# Designing a nanobody against an EthD family reductase

Target, an EthD family reductase from Actinomycetes: MSKKILTVFTEPVSPEREAEFDKWYSETHVPDVTAIPGVLSVRRFKLPDAEATGAGLADGRRYLAIYELDVDDTRKLDEEMTARITDGRFSMSDALTMDPAPVTVYWDEIPLP

Starting nanobody (both chains numbered sequentially): QVQLVETGGGLVQAGGSLRLSCAASGNVDNIFQMGWYRQAPGKQRELVAAIRVKDKQSYADSVQGRFTISRDNAKNAVYLQMNSLTPEDTAVYFCNAITVEAWLGMSFQAYWGQGTQVTVSS

In silico complex, binder last:
């Protein structure tokens, strides 16, 4: 099994609903995703002061979740998450903005000596 | 690809009503959310209303109670009933669809209509 990570960049719909977004993410969304076999753990991060941030990778998205994975084929995980989102098994908060929409990327580990 | 066609914009007096329609075509099976955004001159585009899987609805605070979003699954269409309109509702209204695609590396993709003008006169 090769080690991989999934990065997810997100943004709350407004400053007024940021606390609601954060609570949903930590208390509902993270448990839902980590219940999928092969998802080992998660760490969440927030960009510091918005003025100090570069727009490149985040491009208007101040929140990052990093999931550690032990999966053979990320396409199976991708399909399972997509199915749970589209059939409503995942409770997707409307405090999460879709403009800009979330960005998800899978990464392979490059081992260090 | 998803194509979106809006209809129903126009000029209306304050206190009046309009109904916007948006029909989706193309690869519609993976649509997670459809909705409406609006943009007034010099302002940022803002969400007005959205409808998700299992008919979960959301609204901007400024339109809550006045606007209603609904869906016709047979036509792959979404509608925005706008009541009690005020001049502050004047904007270009854009239909929007969000898809979730597994084979693309589980990416959210946003599709936009060309927009329809709504003008509310005093």
């Amino acid at each position: 099994m090769s080690k991989k990570i999934l990065t997810v960049f997100t943004e709350p719909v407004s400053p007024e609903r940021e606390a609601e977004f954060d609570k949903w993410y930590s208390e509902t969304h993270v448990p839902d995703v980590t219940a999928i076999p092969g998802v080992l753990s998660v760490r969440r991060f927030k960009l510091p002061d918005a003025e100090a941030t570069g727009a490149g990778l985040a491009d208007g998205r101040r929140y990052l979740a990093i999931y550690e994975l032990d999966v053979d084929d990320t396409r199976k995980l991708d399909e399972e998450m997509t199915a749970r989102i589209t059939d409503g098994r995942f409770s997707m908060s409307d405090a999460l903005t879709m403009d800009p929409a979330p960005v998800t990327v899978y990464w392979d580990e490059i081992p260090l000596p | 690809q998803v194509q979106l066609v809006e209809t129903g914009g126009g000029l209306v007096q304050a206190g009046g009503s309009l109904r916007l329609s948006c029909a989706a075509s193309g690869n519609v099976d993976n649509i997670f959310q459809m909705g409406w955004y609006r943009q007034a001159p010099g302002k940022q585009r803002e969400l007005v209303a959205a409808i998700r899987v299992k008919d979960k609805q959301s609204y901007a605070d400024s339109v809550q109670g006045r606007f209603t979003i609904s869906r016709d699954n047979a036509k792959n269409a979404v509608y925005l009933q706008m009541n009690s309109l005020t001049p502050e509702d004047t904007a270009v209204y854009f239909c929007n669809a969000i898809t979730v695609e597994a084979w693309l590396g589980m990416s959210f993709q946003a599709y936009w209509g060309q927009g329809t003008q709504v003008t509310v006169s005093s």

All structures and binding effects here are computational predictions, not experimental measurements.

## Round 1: Q33M/K56R

Q33M/K56R was predicted to stabilize the complex. In CDR1, Q33 had only grazed target M98, whereas methionine settled against target M92 and D94, plausibly a better fit for a hydrophobic side chain. In CDR2, R56 gained light contact with target S91. Elsewhere, binder S58 gained a hydrogen bond to target D94, and framework R45 lost its salt bridge to target D99. Both substitutions entered the parent, the best design so far.

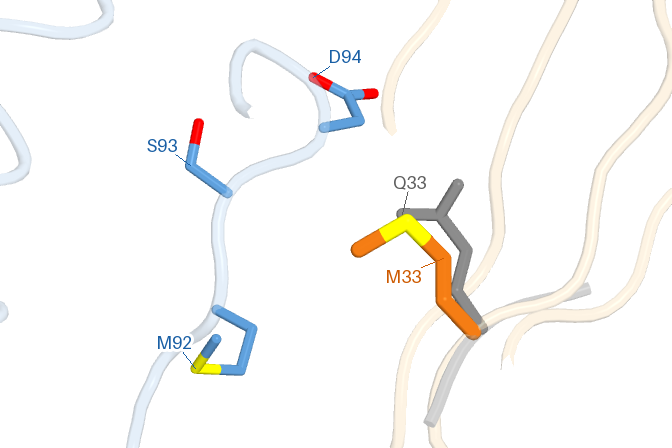
Q33M near target M92, S93 and D94, with the old side chain gray, the new one orange and target residues blue. Only one of the repeated predictions is pictured each time, with dashes for its possible hydrogen bonds; the discussion ignores those that don't recur across predictions.

## Round 2: K54Q/S58G/E101Q/F108M

This combination was predicted to be strongly deleterious, and the parent was kept. No reliable bound structure emerged. Binder F108 had rested against target I85, M98 and P102, and S58 had hydrogen-bonded to target D94, so losing the ring or the hydroxyl may have mattered. K54 had lain against target G88, while E101 only brushed target T82.

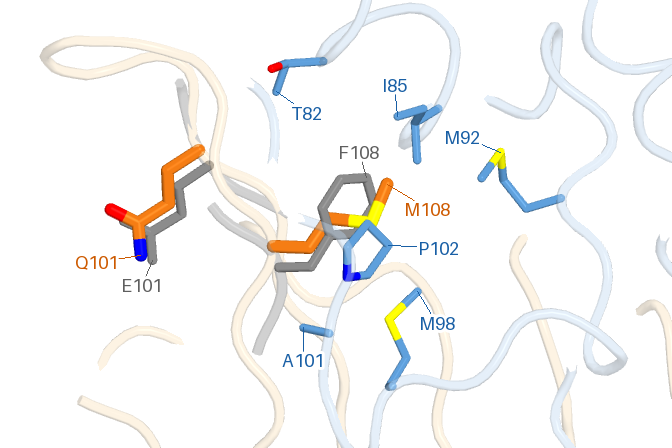
F108M and E101Q with target T82, I85, M92, M98, A101 and P102.

## Round 3: N30A/A110S

N30A/A110S was predicted to be beneficial and was carried forward. Binder position 30 in CDR1 grazed target T86 both before and after, as did position 110 in CDR3 with target M98. The contacts did not explain the gain.

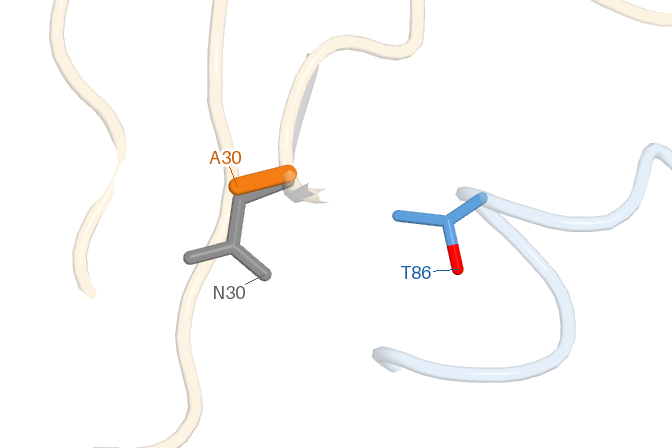
N30A beside target T86.

## Round 4: D29Y/F32L/I98L/G105Y

These substitutions were predicted to destabilize the complex severely and were discarded. Binder G105 had made a backbone hydrogen bond to target D78. Tyrosine kept it, reached target L6, V8, M81 and I85, and hydrogen-bonded to target H29 and T104. Binder Y29 met target T82, L32 traded target M92 for T86, and L98 stayed on target M98.

However, the nanobody shifted, and its R52 and S58 lost their hydrogen bonds to target M92 and D94. Accommodating the tyrosine may have cost contacts elsewhere, although no substitution was isolated.

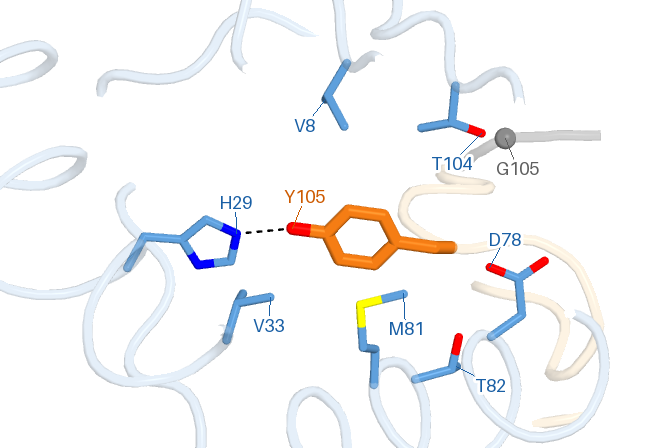
G105Y with target V8, H29, V33, D78, M81, T82 and T104.

## Round 5: V53D/A102E

V53D/A102E was predicted to be highly deleterious, so the parent stood. The variant had no dependable binding pose. Binder V53 had sat against target D87 and G88, and A102 against target D78 and E79. Both substitutions put a carboxylate beside acidic residues, making charge repulsion a likely explanation.

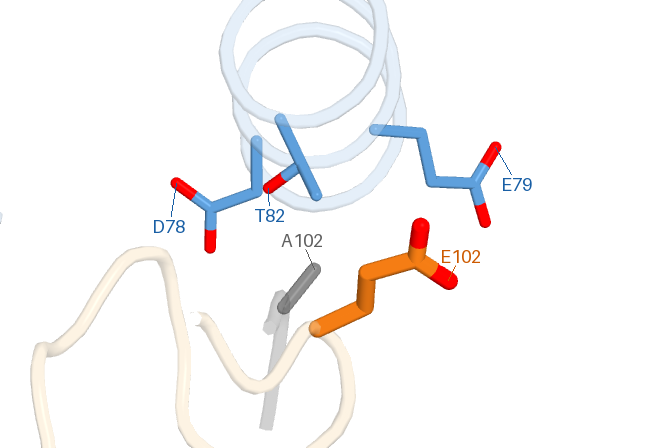
A102E near target D78, E79 and T82.

## Round 6: D29S/I98K

The prediction for D29S/I98K was neutral, and neither was retained. Binder position 29 remained at the fringe of target T86. In CDR3, lysine lay against target M98 as isoleucine had, presumably using the hydrocarbon part of its side chain.

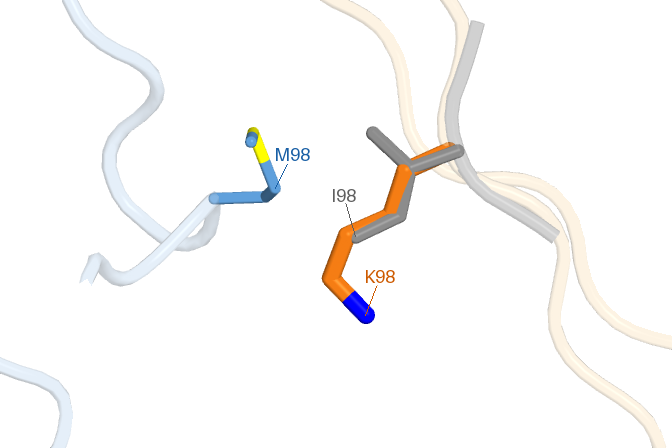
Binder substitution I98K beside target M98.

## Round 7: F32M/I98F

F32M/I98F was predicted to destabilize the complex greatly and was rejected. The nanobody could not be placed reliably. Its F32 had bridged target I85 and M92, a hydrophobic surface that flexible methionine might cover less well. Alternatively, a rigid ring at binder position 98 may have crowded target M98.

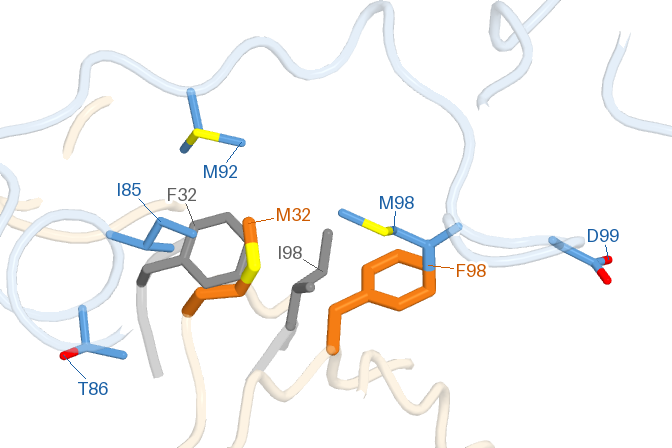
F32M and I98F with target I85, T86, M92, M98 and D99.

## Round 8: D29N/R56G

D29N/R56G was predicted to be neutral, leaving the parent in place. In the current parent, R56 hydrogen-bonded to target S91, whereas glycine made no lasting contact. Binder N29 grazed target T86 just as aspartate had. The S91 bond therefore seemed dispensable, perhaps because water could readily replace it.

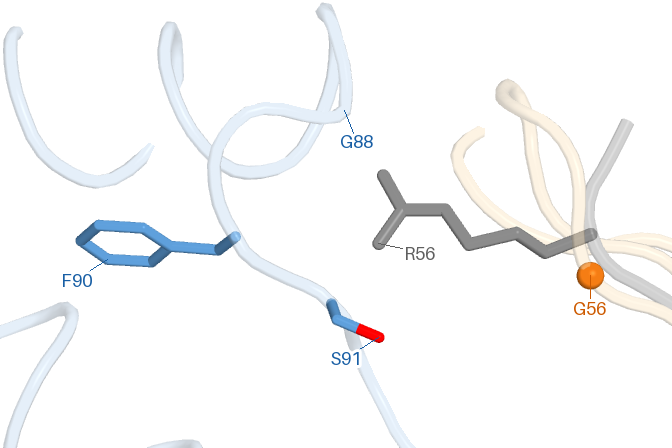
R56G near target G88, F90 and S91.

## Round 9: A30V/V100E

A strongly deleterious effect was predicted for A30V/V100E, and the pair was dropped. No trustworthy pose was found. Binder A30 had been peripheral to target T86, but V100 had nestled against T82 and I85 on the target helix. The likelier cause was the cost of burying glutamate against that largely nonpolar surface.

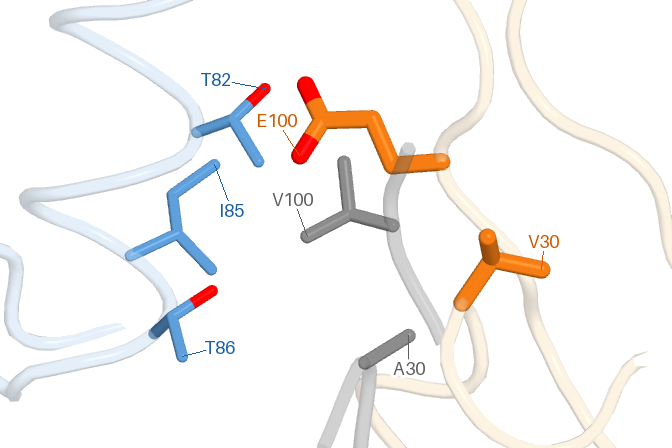
V100E and A30V with target T82, I85 and T86.

## Round 10: K54R/I98K/A102V/W103G

Together, these substitutions were predicted to stabilize the complex, and they formed the new parent. Binder R54 kept the contact with target G88 and added a hydrogen bond to the backbone of target D87. V102 extended alanine's contacts with target D78 and E79 to T82, adding bulk without charge.

Binder W103 had made no persistent contact, while G103 formed a backbone hydrogen bond to target R75, possibly helped by glycine's flexibility. K98 stayed against target M98, and binder M106 lost its backbone bond to target T104. The gain could not be assigned to one substitution, though I98K had appeared neutral in round 6.

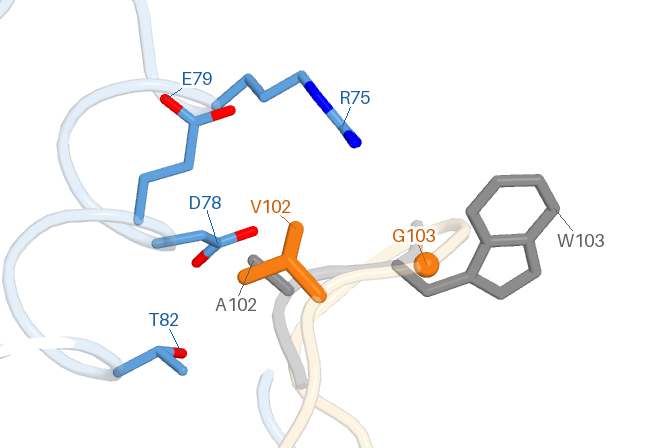
A102V and W103G with target R75, D78, E79 and T82.

## Round 11: D29S/V53P

D29S/V53P was predicted to leave stability about unchanged and was not adopted. Binder P53 retained valine's contacts with target D87 and G88 but lost T86, while S29 remained marginal. Compared with round 5, this suggested that a compact, uncharged residue suited position 53.

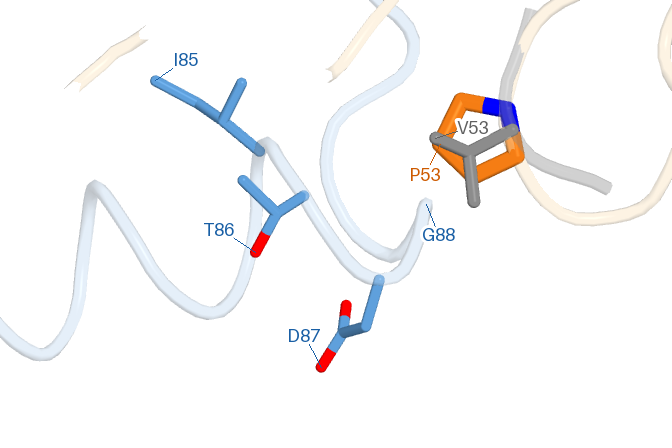
V53P near target I85, T86, D87 and G88.

## Round 12: A30Y/V100A/V102I/M106S

This set was predicted to be severely deleterious, and the parent remained. Binder M106 had lain against target D78 and M81, but serine held neither. Shortening V100 to alanine kept target I85 and gave up T82, and G103 lost its bond to target R75. Binder Y30 reached target T82, and I102 spread to target M81 and I85, but these gains apparently did not make up for the lost CDR3 contacts.

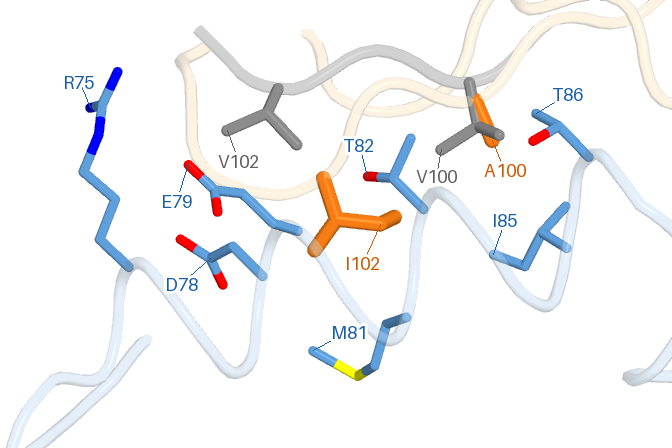
V102I and V100A with target R75, D78, E79, M81, T82, I85 and T86.

## Round 13: R54S/M106K

R54S/M106K was predicted to destabilize the complex and was set aside. Binder S54 lost arginine's contacts with target D87 and G88. K106 reached target M81, I85 and T104, bonding to T104 through the backbone, while G103 switched its bond from target R75 to D78. Placing a charge among nonpolar residues may have been costly, but the CDR2 loss could also have contributed.

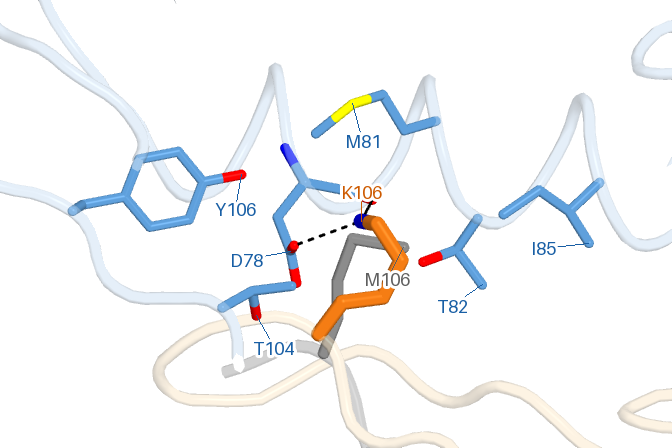
M106K with target D78, M81, T82, I85, T104 and Y106.

## Round 14: R56H/V100D

The pair R56H/V100D was predicted to be deleterious and was not kept. Binder H56 lost the hydrogen bond to target S91, which had seemed expendable in round 8. D100 still touched target T82 and I85 and even hydrogen-bonded to T82, but that probably did not repay the cost of stripping water from a carboxylate. Binder R54 also came close to the like-charged target R89.

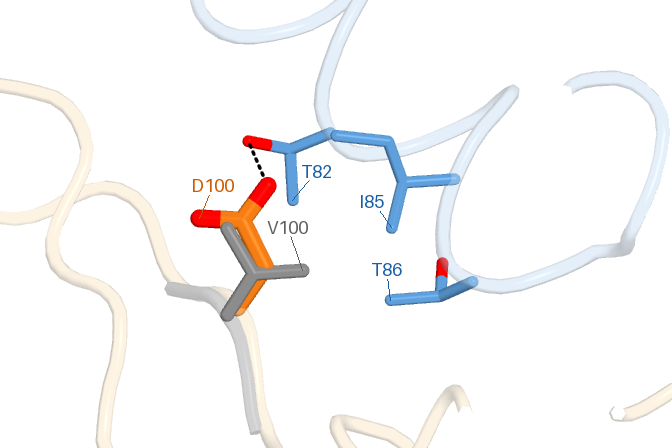
V100D near target T82, I85 and T86.

## Round 15: R52N/R54I

R52N/R54I was predicted to be neutral, and the parent was retained. Binder N52 lost arginine's hydrogen bond to the backbone of target M92. I54 lost the bond to target D87 but still rested on G88. Neither bond appeared essential, which pointed toward M106K or the lost G88 contact as the problem in round 13.

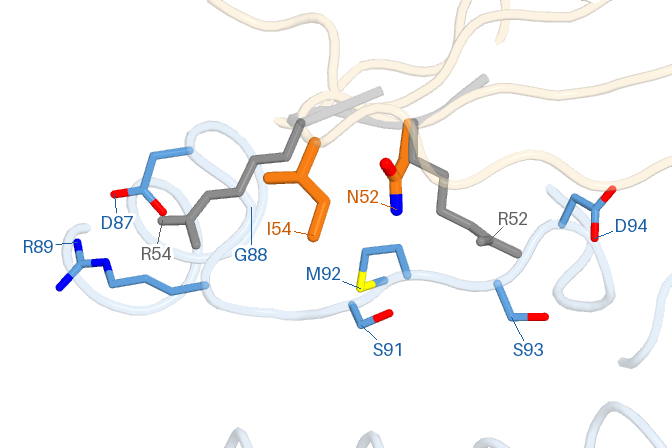
R54I and R52N with target D87, G88, R89, S91, M92, S93 and D94.

## Round 16: S58L/S110W

Destabilization was predicted for S58L/S110W, and both were discarded. Leucine could not replace the hydrogen bond from binder S58 to target D94 and only skimmed target R17, E20 and D94. Binder W110 extended serine's contact with target M98 to D99. Although binder Y37 gained a hydrogen bond and K98 a salt bridge to target D94, the bulkier residues may have fitted poorly beside this acidic loop.

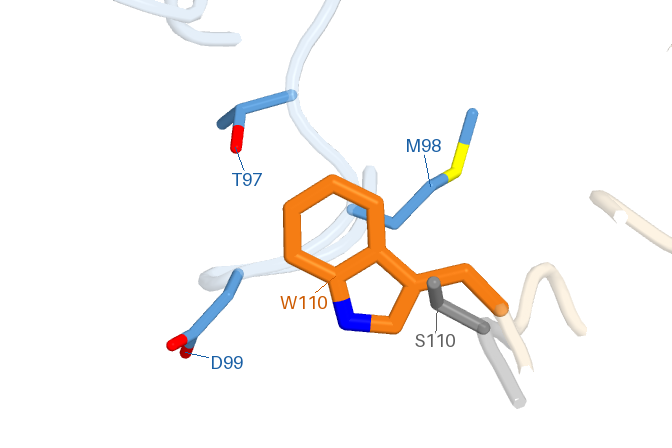
S110W near target T97, M98 and D99.

## Round 17: R52G/V102L

R52G/V102L was predicted to be neutral and did not replace the parent. Binder G52 lost the bond to the target M92 backbone, again with no apparent net cost. L102 kept target D78 and E79 and exchanged T82 for R75, suggesting room for another aliphatic residue there.

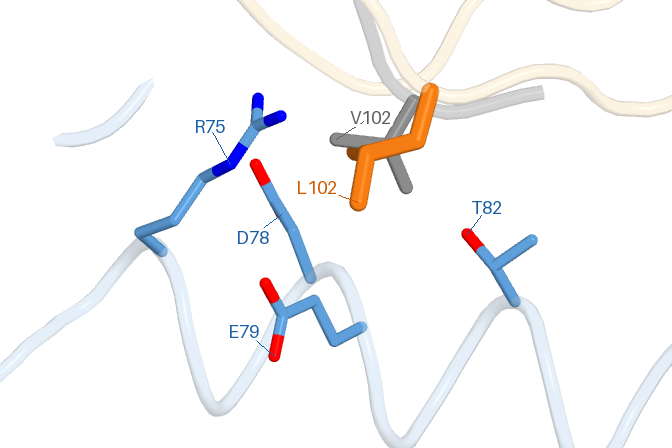
V102L with target R75, D78, E79 and T82.

## The best design and what the target favors

The best design came from round 10. It carried N30A/Q33M/K54R/K56R/I98K/A102V/W103G/A110S and was predicted to form a far more stable complex than the starting nanobody, with a confidently modelled interface.

Final sequence: QVQLVETGGGLVQAGGSLRLSCAASGNVDAIFMMGWYRQAPGKQRELVAAIRVRDRQSYADSVQGRFTISRDNAKNAVYLQMNSLTPEDTAVYFCNAKTVEVGLGMSFQSYWGQGTQVTVSS

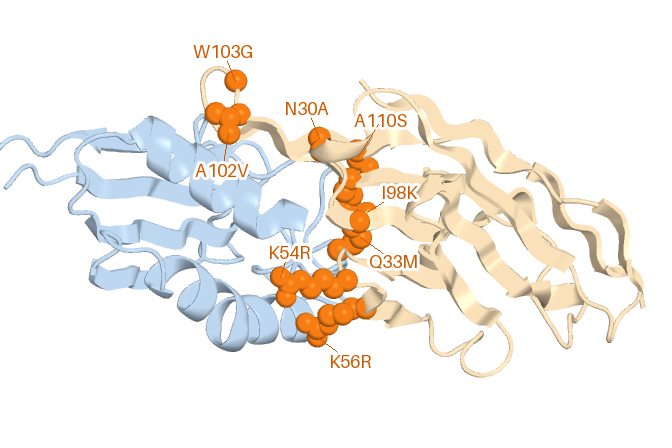
The final complex, with the target pale blue, the binder pale orange and side chains that differ from the start as orange spheres.

The predictions favored hydrophobic coverage of target M81, T82, I85, M92, M98 and P102. Binder F32 and F108 supplied aromatic rings, M33 and M106 flexible nonpolar chains, and V100 a compact branched one. Most substitutions came in groups, so these individual preferences remain inferences.

Along the acidic parts of the target, the favored residues were uncharged and modest in size: valine or leucine at binder position 102, valine or proline at 53, and serine at 58 to hydrogen-bond with target D94. Glycine at binder position 103 accompanied a backbone bond to target R75. The hydrogen bonds from binder R52, R54 and R56 appeared optional, and position 29 tolerated small polar residues.

The predictions argued against acidic residues at binder positions 53, 100 and 102, against serine or lysine at 106, and against replacing either phenylalanine. Variants with new aromatic bulk at binder positions 98, 105 or 110 also fared worse, even when they gained contacts.